The starting design was a nanobody (VHH) modelled against a bacterial HPt domain-containing protein, where it lay across a patch of helices and adjoining loop residues, with CDR3 making most of the contacts.

Target sequence: MLTIEKLRAYGADVDEGLARCMNMEDFYIGLVRKALADNKLPLLEKQIGEGDFDAAFETAHSLKGMYANLSLSPLTKPVTEITDLLRSKAEADYSLLMEEAKKQFDILCNL

Starting nanobody: QVQLVETGGGLVQPGGSLRLSCTASGFTFSDAANRWVRQAPGKGLEWLSGIAPGDGGTTYADSVKGRFTISRDNAKNTLYLQMNSLQPDDTAVYFCAAVWDTWGLPGEPFQIKAYWGQGTQVTVSS

Predicted structure:
Amino acid sequence: MLTIEKLRAYGADVDEGLARCMNMEDFYIGLVRKALADNKLPLLEKQIGEGDFDAAFETAHSLKGMYANLSLSPLTKPVTEITDLLRSKAEADYSLLMEEAKKQFDILCNL
Amino acid sequence: QVQLVETGGGLVQPGGSLRLSCTASGFTFSDAANRWVRQAPGKGLEWLSGIAPGDGGTTYADSVKGRFTISRDNAKNTLYLQMNSLQPDDTAVYFCAAVWDTWGLPGEPFQIKAYWGQGTQVTVSS
Repeated sequence: MLTIEKLRAYGADVDEGLARCMNMEDFYIGLVRKALADNKLPLLEKQIGEGDFDAAFETAHSLKGMYANLSLSPLTKPVTEITDLLRSKAEADYSLLMEEAKKQFDILCNL
Repeated sequence: QVQLVETGGGLVQPGGSLRLSCTASGFTFSDAANRWVRQAPGKGLEWLSGIAPGDGGTTYADSVKGRFTISRDNAKNTLYLQMNSLQPDDTAVYFCAAVWDTWGLPGEPFQIKAYWGQGTQVTVSS
């Protein structure tokens, strides 16, 4: 069962996330569960692999916003870096960042 | 424009009752969570009661449990706080608050949105 204590141990900034939710724990946890149920990291990885960088940016930017609003910092960090690289059209090895994002997502799912 | 407007405050004698209303406009109410919060003179904010989104459960602070009842009418976009057995310690400005999200709304980035009303004064005095 997902709890505030498990999210804090994972590394989420739960005080920040709860503050956005007026300290309503069930509401905040419900949003985290919705975000986990709607896993778009495979879509992002596919878009990058196909070279569809405009679509990849839109997907990454959306995920960044969602994870940041929920204060899921270990997941937000790699997604933010992916978003910034895609925005500037930088040449980069996206595979390492995608693997970190998927790792952090999987850890969060198994709490 | 999103607004929360509290009504129903006033002066009441100890032991009396008041019903506060909070009417919301300009947001998607079905996913909203709602709270009543108060601020007594010279004190910080005190959480009193909450109601979860949808047909979710209610919660109460120990200080008001059994005396206050929160309810919500989603069709009227209105939150209520029935306050019974009021005492001078209940004197405060009472605020309605709502938090919701834009999950799944077409063309909308995900956001958590929170709004507060301007408050309504409740004074319990002989």

Numbering runs sequentially along each chain, not by an antibody scheme, and residues belong to the nanobody unless marked as the target's. R35, A97, A114 and W116 gathered around target loop residue M22, with R35 also hydrogen-bonding to its backbone. A33, P53 and V99 met target F27 on a neighbouring helix. Further along CDR3, D101, W103, F110 and I112 covered a largely helical surface that included target L31, K34, M66 and N69.

All structures here were computed, and every effect on binding came from a calculated assessment of the interface, not from an experiment. Each step was compared with the reference, the best design up to that point.

The first step, I112L, changed a CDR3 isoleucine that lay against target R20, C21, L31 and N69. The variant ranked worse. Leucine kept only target R20, although V99 picked up target M22. Since the two side chains are equally large and similarly hydrophobic, the position of the branch probably mattered.

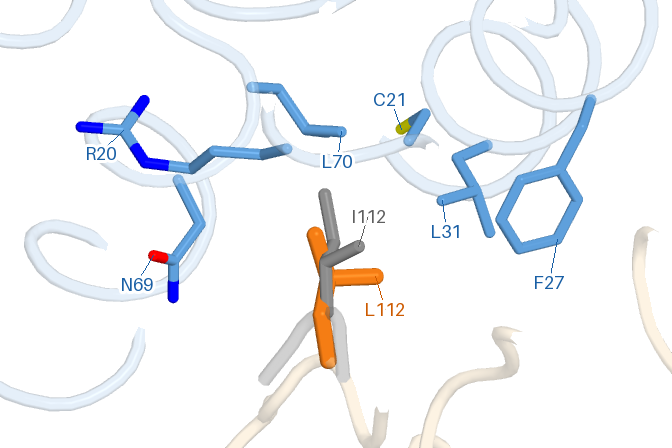
I112L near target R20, C21, L31 and N69, with the old side chain gray, the new one orange and target residues blue. Here and below, any dashes link polar atoms that lie close in one sampled model; a bond that most other predictions lack is treated as absent in the text.

V99W enlarged a CDR3 valine that touched target C21 and F27. Predicted affinity fell sharply. No reliable binding pose emerged, which suggested that the space filled by valine could not take an indole ring.

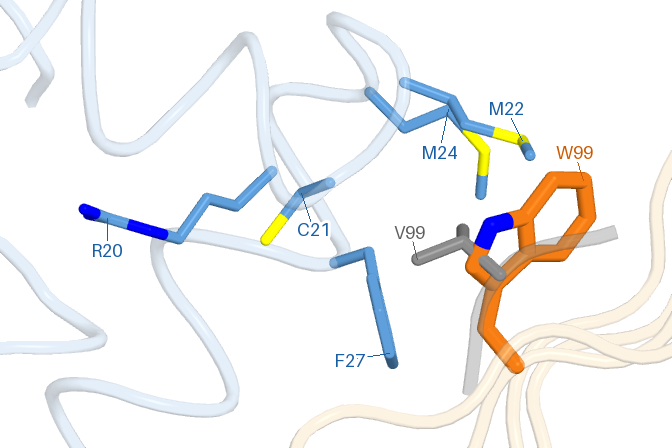
V99W with target C21, M22 and F27.

A97H put an imidazole at the base of CDR3, where alanine contacted target M22. The ranking was essentially unchanged, and the reference stayed. Histidine still met target M22, while V99 traded target C21 for M22 and M24, W103 lost target A35, and F110 lost target L31. These gains and losses may have offset one another.

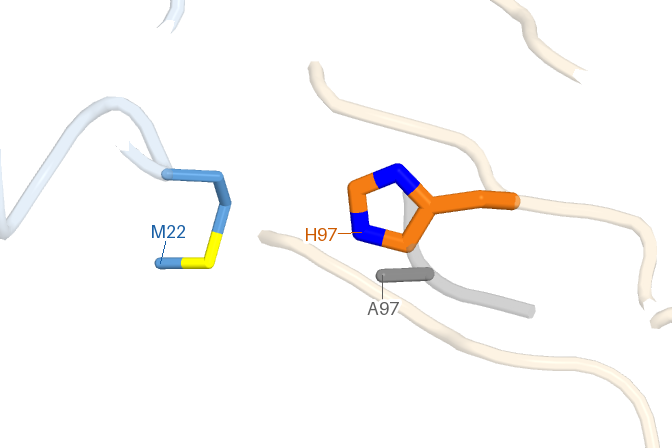
A97H beside target M22.

Q111L replaced a CDR3 glutamine that had no consistent contact with the target. This design ranked worse. It could not be placed with confidence, so contacts offered no explanation, though glutamine may have supported the loop's shape between F110 and I112.

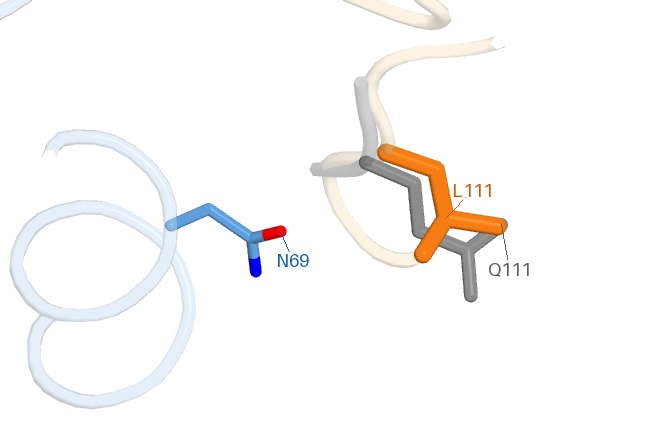
Q111L near target N69.

A97L returned to the alanine on target M22, this time with an aliphatic side chain. Predicted affinity held about level, and alanine was retained. Leucine kept the contact, R35 gained a hydrogen bond to the backbone of target N23, and V99 reached target M22 and M24. As with histidine, the position appeared to accept extra bulk without profiting from it.

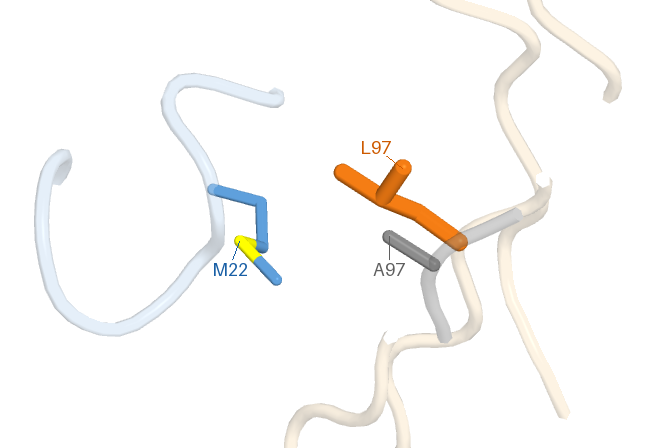
A97L beside target M22.

A98V altered the next CDR3 residue, which only grazed target M22. It ranked about the same and was not adopted. Valine was just as marginal to the interface, which probably explained the lack of effect.

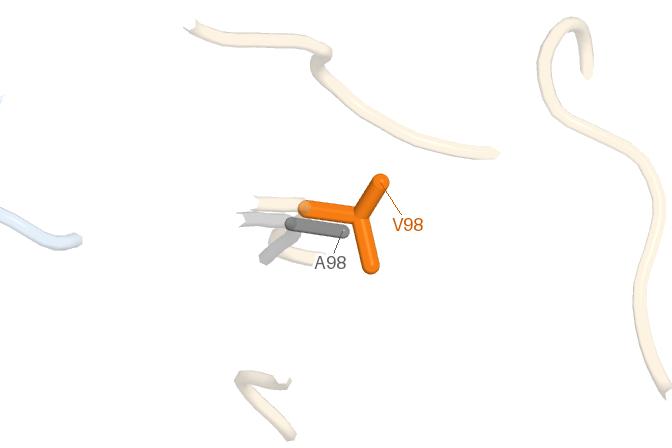
A98V, with no target residue close enough to draw.

W100G removed a large CDR3 side chain that made only glancing contact with target F27. There was no appreciable change in predicted affinity, so the reference stood. Glycine remained at the fringe, V99 gained target M22, and the I112 backbone formed a hydrogen bond to target N69. The indole seemed to contribute little.

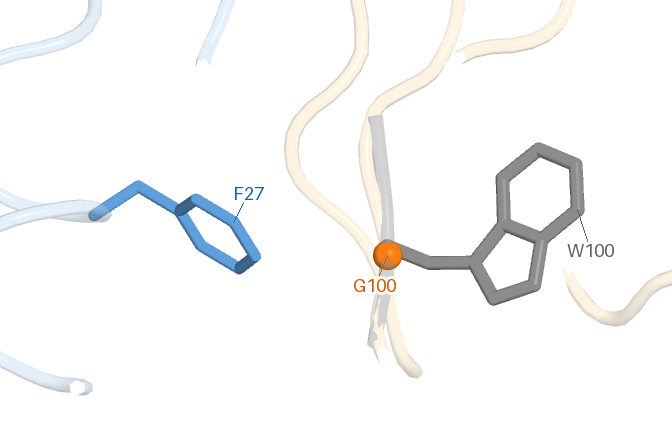
W100G near target F27.

W103F placed a smaller aromatic ring where the CDR3 tryptophan rested on target K34, A35, D38 and M66. Predicted affinity rose, and this variant became the reference. Phenylalanine touched the same residues, so their identity did not explain the gain. Its compact ring may have fitted more easily against the methionine and the aliphatic part of the lysine.

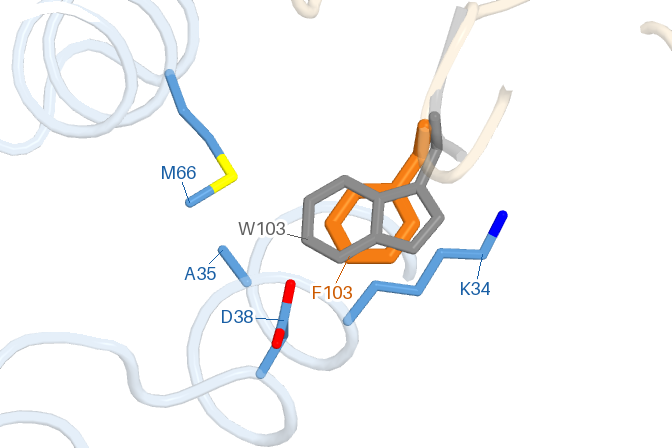
W103F among target K34, A35, D38 and M66.

D101G stripped the side chain from a CDR3 aspartate that, in the new reference, contacted target F27 and L31. The result ranked worse. Glycine scarcely reached either residue, and V99 lost target C21, F103 lost target D38, and F110 lost target L31. Such scattered losses suggested that the loop as a whole had loosened.

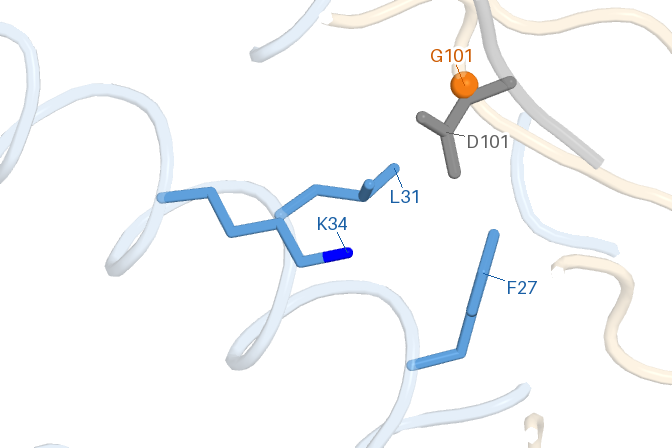
D101G with target F27, L31 and K34.

A98K introduced a long, positively charged side chain at the alanine that skimmed target M22. Predicted affinity fell. Lysine made no more contact than alanine had, leaving the cause unclear. Because valine had been tolerated, length or charge may have been awkward within the nanobody itself.

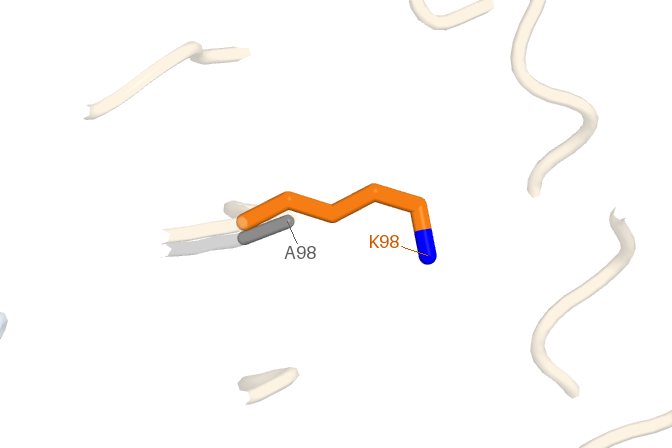
A98K, with no target residue within drawing range.

D101L exchanged the aspartate on target F27 and L31 for a nonpolar residue of similar size. It ranked far worse, and the model gave no trustworthy pose. Together with the glycine result, this pointed to a role for the carboxylate despite its hydrophobic neighbours.

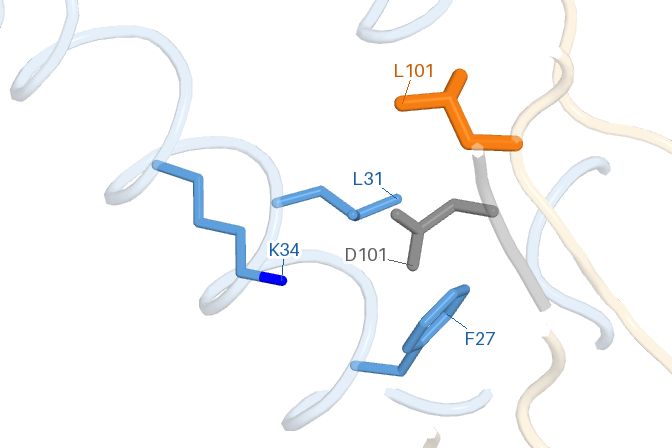
D101L with target F27, L31 and K34.

A52L lengthened a CDR2 alanine that had no lasting contact with the target. The design ranked better, and L52 was carried forward with F103. Leucine now reached target F27, while D101 gave up its contact with that ring. The likely benefit was added hydrophobic packing on an aromatic side chain that alanine had been too short to reach.

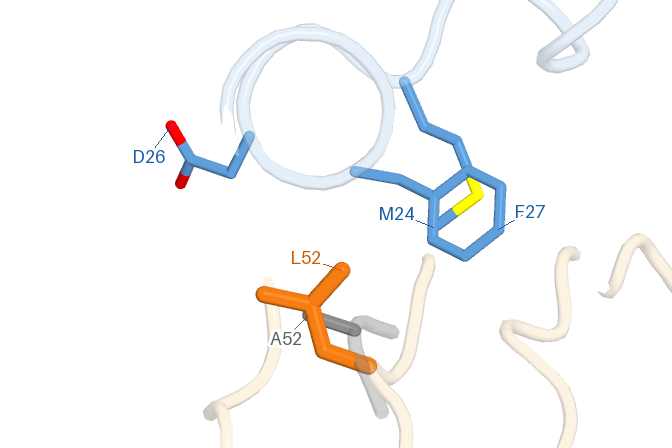
A52L near target M24, D26 and F27.

V99G removed the valine side chain, which by now sat against target C21, M22 and F27. The fall in predicted affinity was large. The variant had no dependable pose. With both glycine and tryptophan strongly disfavored, this site appeared to need filling by a side chain of modest size.

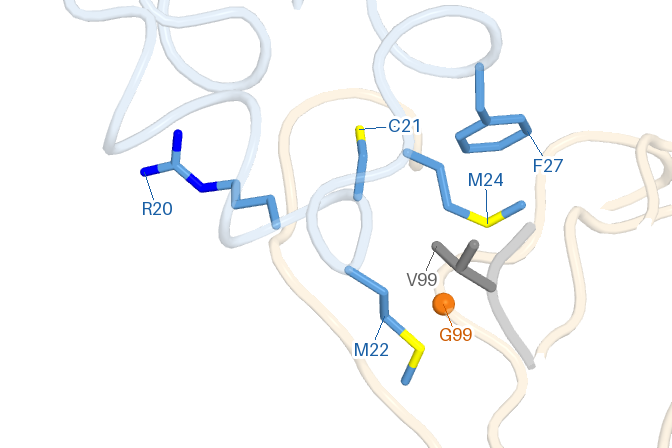
V99G laid onto the reference pose, with target C21, M22 and F27.

I112Q put a polar amide where isoleucine then contacted target R20, C21 and L31. The variant ranked far worse, and its placement on the target was uncertain. Leucine had altered only the shape, whereas glutamine also sacrificed hydrophobic character, which plausibly accounted for the heavier penalty.

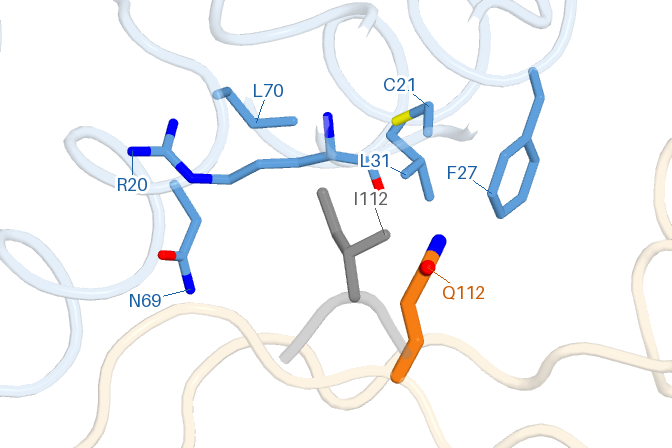
I112Q among target R20, C21, L31 and N69.

N34M changed a CDR1 asparagine that lightly brushed target M24. Predicted affinity rose, and the edit joined L52 and F103 in the reference. Methionine was equally peripheral, so direct contacts did not account for the improvement. This position usually faces the core of a nanobody, where a hydrophobic residue might steady the neighbouring A33 and R35.

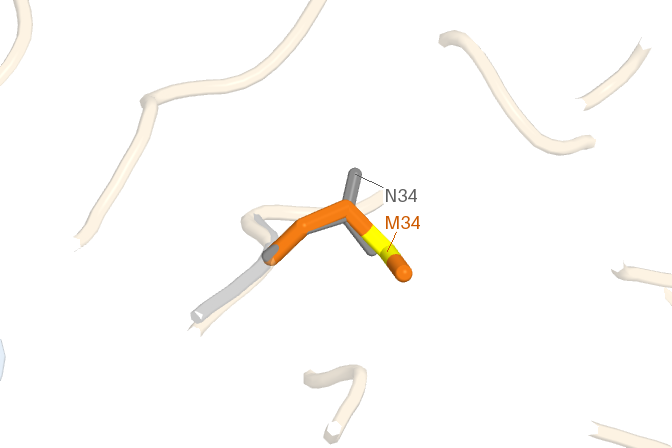
N34M, with no target residue near enough to show.

D101Y substituted an aromatic ring for the aspartate, which in this reference touched target L31 and formed a salt bridge with target K34. The design ranked worse. Tyrosine contacted both residues but could not supply the charge pair. F103 also lost target K34, D38 and M66, although the I112 backbone gained a hydrogen bond to target N69. Loss of the negative charge, common to all three replacements here, was a likely cause.

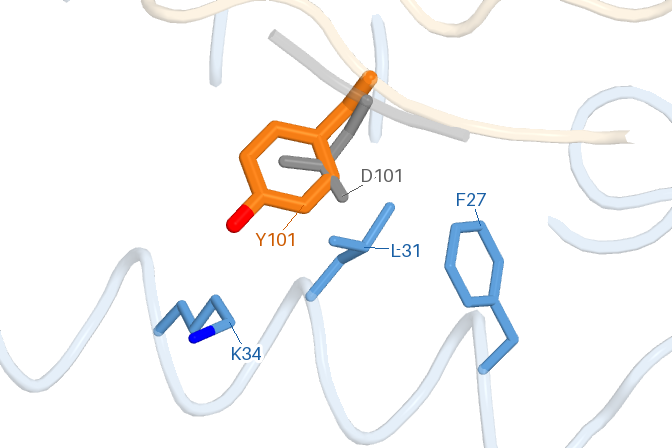
D101Y with target F27, L31 and K34.

W100M gave a flexible side chain to the position at the edge of target F27. The ranking hardly moved, and tryptophan stayed. Methionine likewise made little contact, agreeing with the glycine result that this side chain probably mattered little.

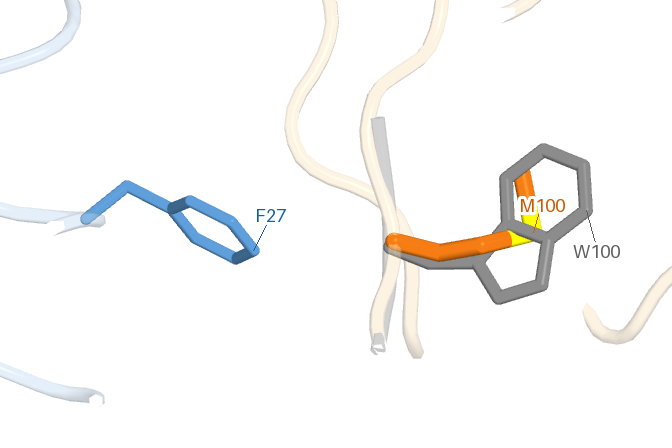
W100M near target F27.

The best design overall was N34M+A52L+W103F, which ranked far better than the start and had a confidently predicted interface.

Final nanobody: QVQLVETGGGLVQPGGSLRLSCTASGFTFSDAAMRWVRQAPGKGLEWLSGILPGDGGTTYADSVKGRFTISRDNAKNTLYLQMNSLQPDDTAVYFCAAVWDTFGLPGEPFQIKAYWGQGTQVTVSS

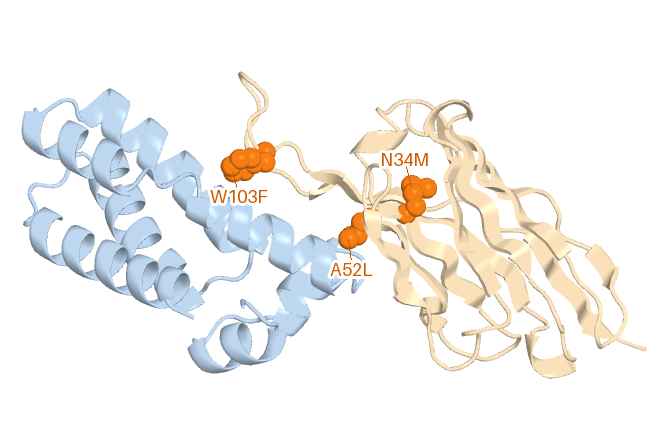
The whole final complex, with the target pale blue, the nanobody pale orange and the side chains of N34M+A52L+W103F as orange spheres.

For this target, the predictions favored close hydrophobic packing with a few well-placed polar contacts. In the best model, R35, W47, A97, V99 and W116 surrounded target M22, with R35 hydrogen-bonded to its backbone, while A33, L52, P53 and V99 covered target F27. F110 lay on target M66, N69 and L70, though it was never varied. Among the residues tried, the preferred ones were a compact valine at 99, a β-branched isoleucine at 112, an aspartate at 101 within reach of target K34, phenylalanine over tryptophan at 103, and leucine at 52. Methionine was also favored at nanobody position 34, perhaps for internal support.

Extra bulk at 97 and replacements at 100 brought no predicted benefit. The changes to avoid, by these predictions, were emptying or overfilling position 99, reshaping 112 or making it polar, removing the acid at 101, and placing lysine at 98 or leucine at 111.